# Substitutions in an antibody Fv against a bacterial tRNA synthetase RNA-binding protein

The target is a bacterial tRNA synthetase RNA-binding protein, possibly a single domain of it. The site spreads across helices, strands and their connecting loops, and combines nonpolar patches, exposed backbone and charged side chains.

Target sequence: MEHPEVTIADGTIRLGQFLKLAGLIDTGADAKAAIAEGLVTVNGEPEQRRGGQLQPGDTVEFAGRGARVAAG

The binder is an antibody Fv, made of heavy-chain (HC) and light-chain (LC) variable domains.

Starting design: VH: QVQLVQSGAEVKKPGASVKVSCKGSGYTSGSILLHWVRQAPGQRLEWIGEILETLSIAKYNQKFKGRVTLTVDISASTAYMELSSLRSEDTAVYYCARDLEKTPSGWTFTIWGQGTLVTVSS VL: DVVMTQSPLSLPVTPGEPASISCRSSQSKTGTIKYNFVNWYLQKPGQSPQLLIYGTSNRLSGVPDRFSGSGSGTDFTLKISRVEAEDVGVYYCMQDDFRHVTFGQGTKVEIK

A model of the two together, with the target as the first chain:
């Protein structure tokens, strides 16, 4: 199944910022907790760094939802 | 076999609160959302909110924000939806629903509880 | 919030004939995410809803192949190629923009 695309303003975005931009998680505190617990995946693999960089084409998943990073 | 079993029907007066329980079985509590949805008589399904069981991270439909609280007792495999300041318009069947843990993304609201009728009348 | 609008709201059918239900989504005025996908649910009389189609066109395992979904952008369709008596009930489209989940009004399918 294709994921909805979420357009970013610049060439990259930090994982925590993308989670909020995409609506996957509403707050920075919740994003930090979910990432620390390994509940967020990037391209199918758990990512535990909130500051991890994402680029167009990357797929982020959390709690059965997923979004693809898209160029502006 | 995954199941969600909800508490029984409730009759309430305007201004009261109600707390509906949703007990899960046949699965391991994990990083999957539990949703709450209601259906007033003859009306569409209306999403109330969702909660991530392990971290108690909740989102709410803005229509209900301030009146609804979602909680989880992980040790009892039971989720709760509490709706306060009840009005006659809150009369509905309330459902809990969840996704399956080992299913493709997009398999949302796959398992539903049997529903709990809440009647609000003066 | 995204609004989901179904048509028709009532659909009496003769057994063995096709049925078609449309669902149109609005756009959020503040959203940056395009809503490209819907799910379809059937609520049979006296039962909880059940998932039929996810991601616009993917049949859930065990759902008969007479059910098909299609669409893109804001316009989506559920088709039943040959309606059977067990297909009666209310059909709902649903979207999830990750901030709010929204269901359509429902389409009541019944045998005439």
């Amino acid at each position: 199944m294709e994921h909805p695309e979420v357009t970013i303003a610049d060439g990259t975005i930090r994982l925590g910022q993308f989670l909020k931009l995409a609506g996957l998680i509403d707050t920075g505190a919740d994003a930090k907790a979910a990432i620390a617990e390994g509940l967020v995946t990037v391209n199918g693999e758990p990512e535990q760094r909130r500051g991890g960089q994402l680029q167009p084409g990357d797929t982020v998943e959390f709690a059965g939802r997923g979004a693809r990073v898209a160029a502006g | 076999q995954v199941q969600l079993v909800q508490s029984g029907a409730e009759v309430k007066k305007p201004g009261a609160s109600v707390k509906v329980s949703c007990k899960g079985s046949g699965y391991t509590s994990g990083s999957i959302l539990l949703h709450w949805v209601r259906q007033a008589p003859g009306q569409r399904l209306e999403w109330i909110g969702e909660i991530l069981e392990t971290l108690s991270i909740a989102k709410y439909n803005q229509k209900f924000k301030g009146r609804v609280t979602l909680t989880v007792d992980i040790s009892a495999s039971t989720a709760y939806m509490e709706l306060s300041s009840l009005r006659s318009e809150d009369t509905a069947v309330y459902y809990c629903a969840r996704d399956l843990e080992k299913t493709p993304s997009g398999w949302t609201f796959t398992i539903w509880g049997q529903g709990t009728l809440v009647t609000v009348s003066s | 919030d995204v609004v989901m609008t179904q048509s028709p709201l009532s659909l009496p059918v003769t057994p063995g004939e096709p049925a078609s239900i449309s669902c149109r989504s609005s756009q959020s005025k503040t959203g940056t995410i395009k809503y490209n996908f819907v799910n379809w649910y059937l609520q049979k009389p006296g039962q909880s809803p059940q998932l039929l189609i996810y991601g616009t066109s993917n049949r859930l395992s065990g759902v008969p192949d007479r059910f098909s979904g299609s669409g893109s952008g804001t316009d989506f369709t559920l088709k039943i190629s040959r309606v059977e008596a067990e297909d009666v009930g209310v059909y709902y489209c649903m979207q999830d923009d990750f901030r709010h989940v929204t269901f359509g009004q429902g389409t009541k399918v019944e045998i005439k």

Numbering is sequential along each chain. Every structure and outcome here comes from computational prediction of the complex, and none is measured.

In the starting model, HC Glu50 and LC Asp96 form salt bridges with target Arg65, while LC Phe98 lies against the same arginine. HC Leu55 covers a target helix, and HC Lys59 and LC Arg99 hydrogen-bond to the backbone between target Lys20 and Leu24. Each trial is built on and compared with the parent, the best design so far.

## Trial 1: LC Arg99→Asn

LC Arg99→Asn ranks lower than the parent. From CDR-L3, the arginine hydrogen-bonds to the backbone of target Lys20 and Leu21 and rests on Gly23, where a helix ends. Asparagine can also donate hydrogen bonds, but it makes no lasting contact, probably because it is too short. Elsewhere, HC Leu55 loses touch with target Ala34. The starting design remains the parent.

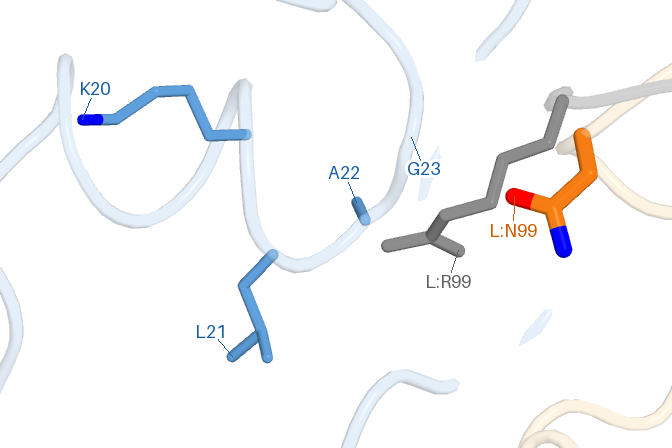
LC Arg99→Asn, with the old side chain in gray, the new one in orange and target Lys20, Leu21, Ala22 and Gly23 in blue. Dashes in these pictures mark polar contacts in a single prediction; the description keeps to bonds found in a majority of the models.

## Trial 2: HC Lys59→Arg

HC Lys59→Arg is predicted to be strongly damaging. This CDR-H2 lysine hydrogen-bonds to the backbone of target Gly23 and Leu24 and forms a salt bridge with Asp26, close to the like charge of target Arg65. Arginine keeps the Gly23 bond but merely leans on Leu24 and Asp26. LC Ile33 also loses target Val6 and Ala22, and LC Phe98 loses target Leu24. Since the charge is unchanged, the bulkier guanidinium group probably fits poorly. Lysine stays.

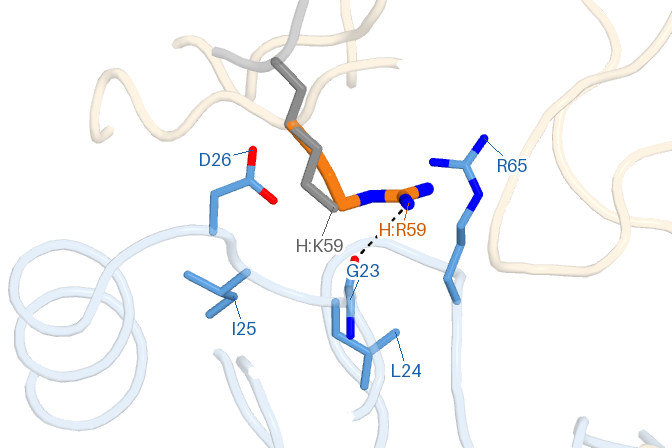
HC Lys59→Arg beside target Gly23, Leu24, Asp26 and Arg65.

## Trial 3: HC Lys59→Thr + HC Asp99→Tyr + LC Lys34→His + LC Phe98→Met

The combination HC Lys59→Thr + HC Asp99→Tyr + LC Lys34→His + LC Phe98→Met ranks far lower and is dropped. The Fv cannot be placed reliably on the target, so the new contacts are unknown. In the parent, HC Asp99 and LC Lys34 make little or no contact, whereas LC Phe98 spans target Pro4, Gly23, Leu24, Arg65 and Gly66. Losing that ring together with the polar bonds of HC Lys59 is a plausible cause, though the effects cannot be separated.

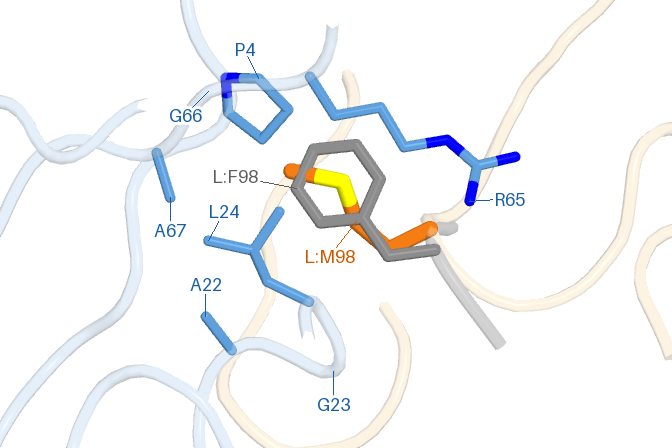
LC Phe98→Met among target Pro4, Gly23, Leu24, Arg65 and Gly66.

## Trial 4: HC Glu50→Asp

With HC Glu50→Asp, the design ranks lower. Both acids form a salt bridge from CDR-H2 to target Arg65, so the contacts do not explain the difference. Glutamate's extra methylene may allow a better geometry, and it is retained.

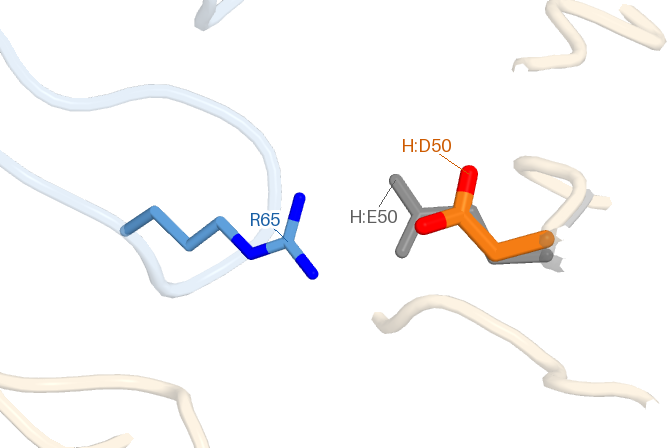
HC Glu50→Asp next to target Arg65.

## Trial 5: LC Arg99→Asp

LC Arg99→Asp ranks far below the parent and is discarded. No dependable model of the complex emerges. The arginine bonds to the backbone of target Lys20 and Leu21 near the C-terminal end of a helix, where exposed carbonyl oxygens generally favor positive charge. A short carboxylate would be expected to lose those bonds and add repulsion.

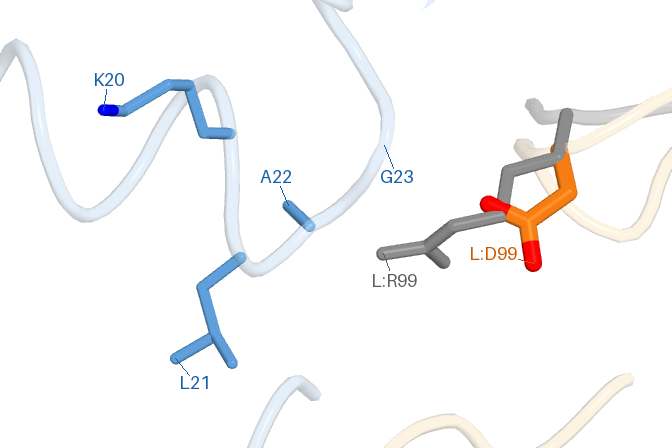
LC Arg99→Asp with target Lys20 through Gly23.

## Trial 6: HC Leu52→Asp + HC Leu55→Phe + HC Asp99→Glu + LC Asp96→Asn

Together, HC Leu52→Asp + HC Leu55→Phe + HC Asp99→Glu + LC Asp96→Asn are predicted to be severely damaging, and the parent stands. The binding mode is uncertain, but the old contacts suggest several problems. A charge replaces the leucine lying on target Phe62, a larger ring replaces the leucine on target Ala33, Ala34, Glu37 and Leu39, and an acidic partner of target Arg65 becomes neutral. Any of these could contribute.

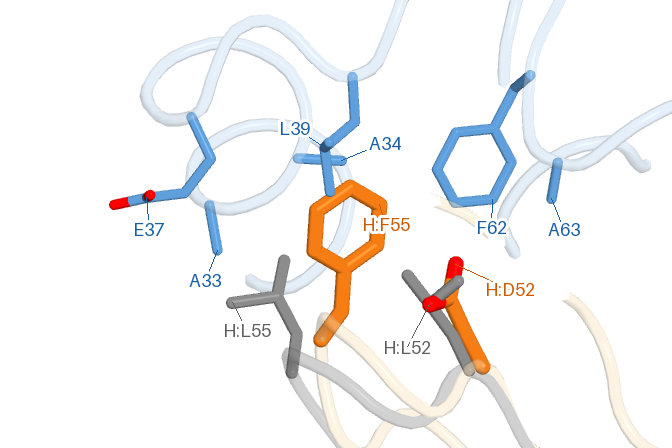
HC Leu55→Phe + HC Leu52→Asp, laid onto the parent's pose, with target Ala33, Ala34, Glu37, Leu39 and Phe62.

## Trial 7: HC Ser105→Pro + LC Ile33→Val + LC Asp97→Thr + LC Phe98→Gln

HC Ser105→Pro + LC Ile33→Val + LC Asp97→Thr + LC Phe98→Gln ranks much lower and is not kept. Its orientation on the target is unresolved. In the parent, HC Ser105 bonds to the backbone of target Gly64, LC Ile33 contacts target Val6 and Ala22, and LC Asp97 only grazes that alanine. Exchanging the broadly packed LC Phe98 ring for a polar amide is a reasonable suspect, but this trial does not isolate it.

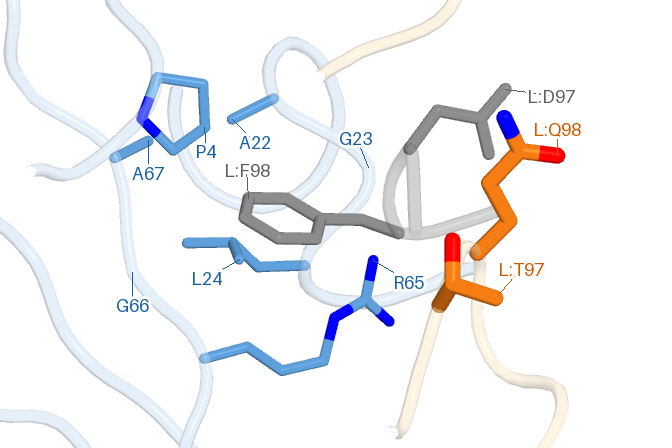
LC Phe98→Gln + LC Asp97→Thr near target Pro4, Ala22, Gly23, Leu24 and Arg65.

## Trial 8: LC Arg99→Ser

LC Arg99→Ser is predicted to be damaging. Serine only brushes target Gly23, and the bonds to the Lys20 and Leu21 backbone disappear. A new main-chain hydrogen bond between LC Thr32 and target Thr7 apparently does not compensate. Like asparagine, serine seems to lack the reach and charge this spot favors, so arginine remains.

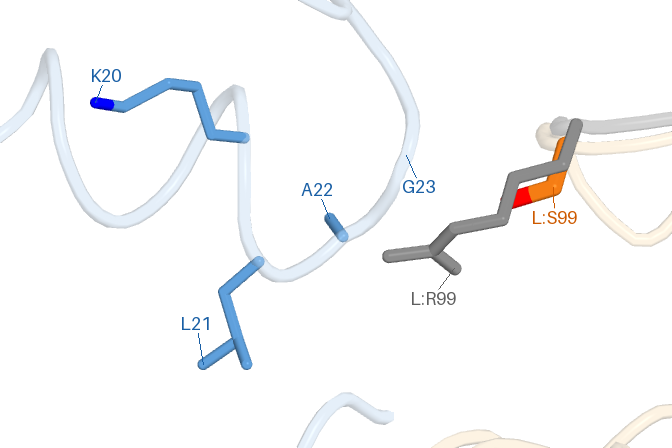
LC Arg99→Ser alongside target Lys20, Leu21, Ala22 and Gly23.

## Trial 9: LC Thr32→Asn

LC Thr32→Asn ranks higher than the parent. The CDR-L1 threonine makes only glancing contact with target Thr7 and Leu21, whereas asparagine hydrogen-bonds to the Thr7 backbone. Its amide extends farther than a threonine hydroxyl, which probably suits this exposed piece of strand and outweighs the lost contact between LC Ile33 and target Ala22. This variant becomes the parent.

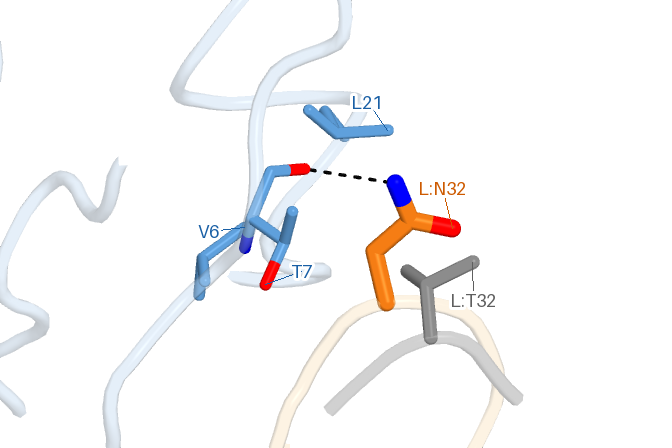
LC Thr32→Asn beside target Val6, Thr7 and Leu21.

## Trial 10: HC Lys59→Leu + HC Asp99→Tyr + HC Gly106→Tyr + LC Ile33→Val

Against the new parent, HC Lys59→Leu + HC Asp99→Tyr + HC Gly106→Tyr + LC Ile33→Val ranks far lower and is set aside. The modelled complex is too uncertain to read. Leucine cannot reproduce the lysine's hydrogen bond to target Gly23 or its salt bridge with Asp26. The tyrosines might also crowd CDR-H3 where it skims target Ala63 and Gly64, and valine shortens a side chain that rests on target Pro4.

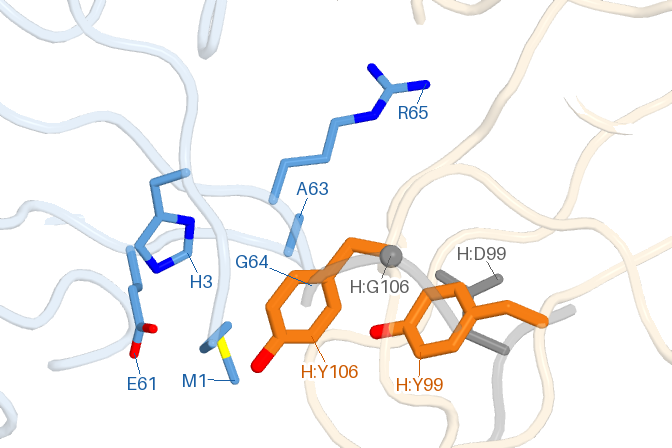
HC Gly106→Tyr + HC Asp99→Tyr with target Glu61, Ala63, Gly64 and Arg65.

## Trial 11: HC Leu55→Ile + LC Ile33→Ala + LC Phe37→Met + LC Asp96→Gln

The set HC Leu55→Ile + LC Ile33→Ala + LC Phe37→Met + LC Asp96→Gln is predicted to be highly damaging. HC Ile55 keeps target Ala34 and Leu39 but gives up Ala33 and Glu37. LC positions 33 and 37 both let go of target Pro4, and neutral LC Gln96 no longer engages target Arg65.

The Fv also shifts. HC Ile57 picks up target Ala34 and Phe62, and the HC Tyr60 backbone bonds to target Asp26, but HC Lys59 loses its salt bridge and LC Phe98 leaves target Gly23. The losses are too widespread to assign to one substitution, and none of the set is kept.

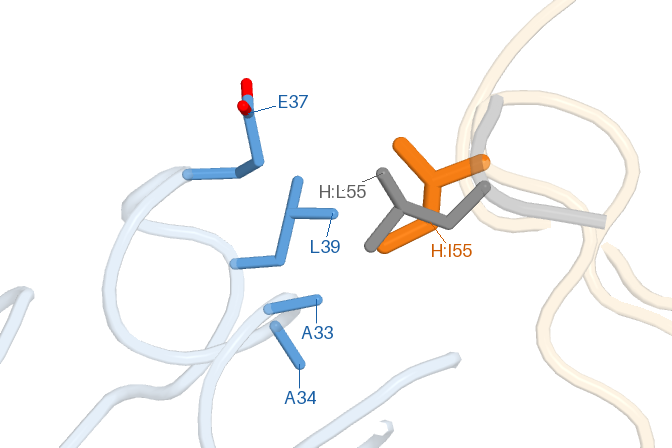
HC Leu55→Ile against target Ala33, Ala34, Glu37 and Leu39.

## Trial 12: HC Leu55→Ala + HC Lys59→His + HC Ser105→Asp + HC Gly106→Glu

HC Leu55→Ala + HC Lys59→His + HC Ser105→Asp + HC Gly106→Glu ranks far below the parent, which is retained. With no trustworthy placement of the Fv, only the old contacts offer clues. Alanine would cover less of the target helix, histidine is shorter than lysine and mostly neutral, and the new acids arrive near target Gly64, where burying charge could be costly.

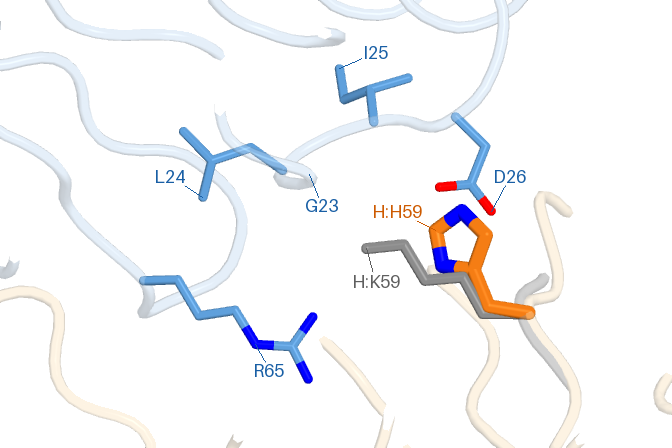
HC Lys59→His, superimposed on the parent's pose, with target Gly23, Leu24, Asp26 and Arg65.

## Trial 13: LC Phe98→Leu

On its own, LC Phe98→Leu ranks lower. Leucine still meets target Pro4 and Arg65 but no longer covers Gly23, Leu24 or Gly66, and the salt bridge from HC Lys59 to target Asp26 is lost. HC Ile57 gains target Ala34 and HC Trp107 gains target Arg65, without making up the difference. The broad, flat ring seems to matter beyond its hydrophobicity, and phenylalanine stays.

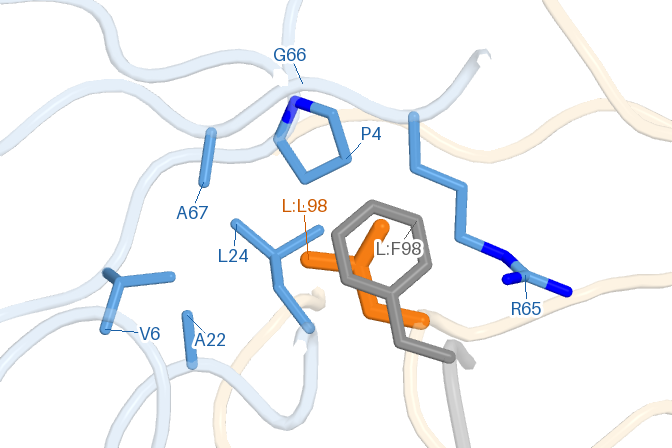
LC Phe98→Leu among target Pro4, Leu24, Arg65 and Gly66.

## Trial 14: HC Leu52→Ile

HC Leu52→Ile is predicted to be damaging. Isoleucine preserves the CDR-H2 contact with target Phe62 and adds Ala63. However, HC Leu55 loses target Ala33, and LC Arg99 no longer rests on target Gly23. Branching nearer the backbone may disturb the wider fit enough to outweigh the local gain. The parent keeps its leucine.

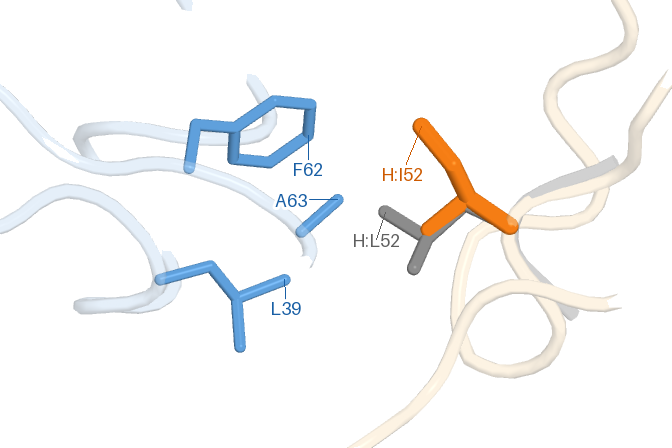
HC Leu52→Ile near target Leu39, Phe62 and Ala63.

## Trial 15: HC Ser31→Pro + HC Glu50→Tyr + HC Ile57→Asp + LC Arg99→Lys

With HC Ser31→Pro + HC Glu50→Tyr + HC Ile57→Asp + LC Arg99→Lys, the design ranks much lower and is dropped. No convincing arrangement of the complex is found. HC Ser31 is peripheral, but tyrosine removes a salt bridge to target Arg65, and aspartate puts an acid where isoleucine lay against target Asp30. Amid these changes, whether lysine could replace arginine at the backbone of target Leu21 remains open.

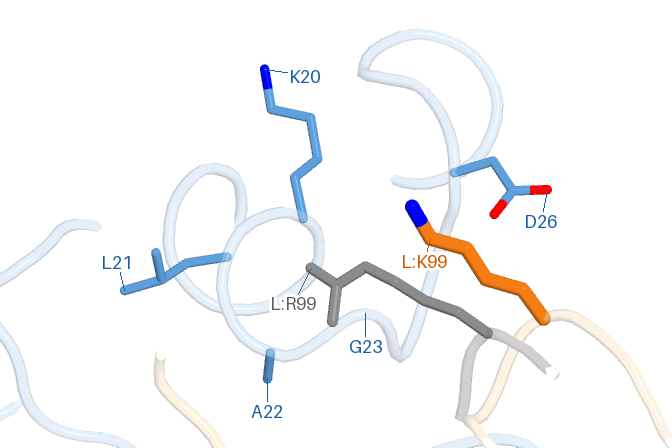
LC Arg99→Lys with target Lys20 through Gly23 and Asp26.

## Trial 16: HC Trp107→Leu

HC Trp107→Leu is predicted to be tolerated, ranking about level with the parent. Neither side chain holds a persistent contact with the target from this CDR-H3 position, which fits the neutral result. The parent is unchanged.

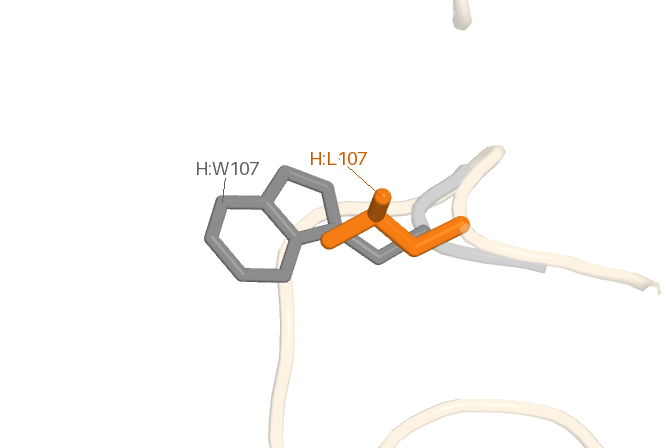
HC Trp107→Leu, with no target residue near enough to be drawn.

## Trial 17: HC Glu101→Lys + HC Ser105→Pro + HC Trp107→Leu + LC Tyr35→Val

HC Glu101→Lys + HC Ser105→Pro + HC Trp107→Leu + LC Tyr35→Val is predicted to be advantageous, and the whole set is carried forward. Where HC Ser105 bonded to the backbone of target Gly64, proline nestles against Met1, His3, Pro4 and Gly66 and makes a main-chain hydrogen bond with Gly66. HC Gly106 now pairs its backbone with target Gly64, HC Pro104 meets target Glu61, and HC Leu107 lies on target Arg65.

HC position 101 has no steady contact before or after, and LC Val35 keeps the tyrosine's contact with target Pro4. LC Arg99 gains a bond to the backbone of target Ala22, while LC Phe98 loses target Pro4.

Proline may hold CDR-H3 in a shape that pairs with the target strand, but no single substitution can take the credit. The same proline appears in the much lower-ranking set of trial 7, and HC Trp107→Leu alone is neutral.

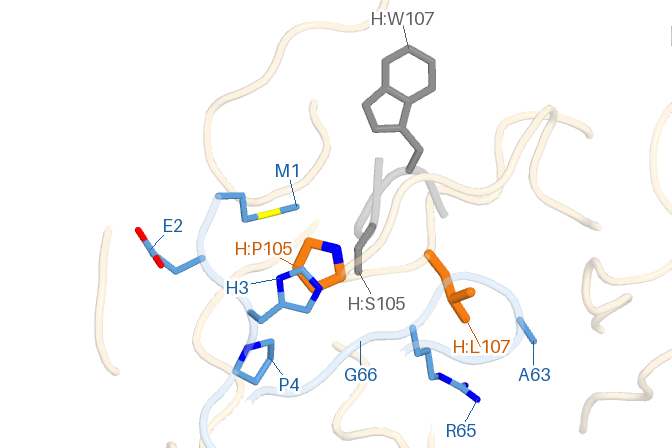
HC Ser105→Pro + HC Trp107→Leu with target Met1, His3, Pro4, Arg65 and Gly66.

## The best design and what the target favors

The best design comes from trial 17 and ranks far higher than the start, with a confidently predicted interface. It carries HC Glu101→Lys + HC Ser105→Pro + HC Trp107→Leu + LC Thr32→Asn + LC Tyr35→Val.

Final design: VH: QVQLVQSGAEVKKPGASVKVSCKGSGYTSGSILLHWVRQAPGQRLEWIGEILETLSIAKYNQKFKGRVTLTVDISASTAYMELSSLRSEDTAVYYCARDLKKTPPGLTFTIWGQGTLVTVSS VL: DVVMTQSPLSLPVTPGEPASISCRSSQSKTGNIKVNFVNWYLQKPGQSPQLLIYGTSNRLSGVPDRFSGSGSGTDFTLKISRVEAEDVGVYYCMQDDFRHVTFGQGTKVEIK

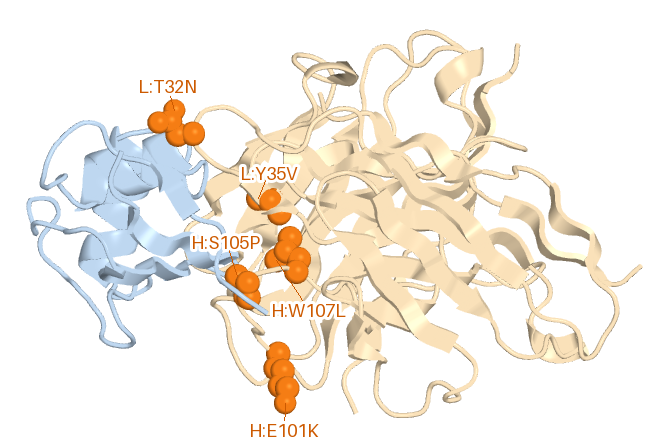
The whole final complex, with the target in pale blue, the binder in pale orange and the side chains that differ from the start as orange spheres.

The predictions favor a binder that surrounds target Arg65 with glutamate at HC 50, aspartate at LC 96 and an aromatic ring at LC 98. Alongside, leucines at HC 52 and HC 55 cover target Phe62 and the patch from Ala33 to Leu39, while nonpolar CDR-L1 side chains gather around target Pro4.

They also favor hydrogen bonds to exposed target backbone, from donors of suitable length: LC Arg99 at the helix end around target Leu21, HC Lys59 at target Gly23, and LC Asn32 at target Thr7. The lysine keeps that bond in the final model, although its salt bridge with target Asp26 has given way to simple packing. In CDR-H3, HC Pro105, Gly106 and Leu107 lie along target Gly64 to Gly66, an arrangement supported only as part of a combined change.

The changes to avoid, by these predictions, are short or acidic side chains at LC 99, loss of the ring at LC 98, and replacing several of the main contact residues at once. Even conservative exchanges rank lower at HC 50, 52 and 59, which suggests that this site selects for side-chain length and shape as well as charge and hydrophobicity.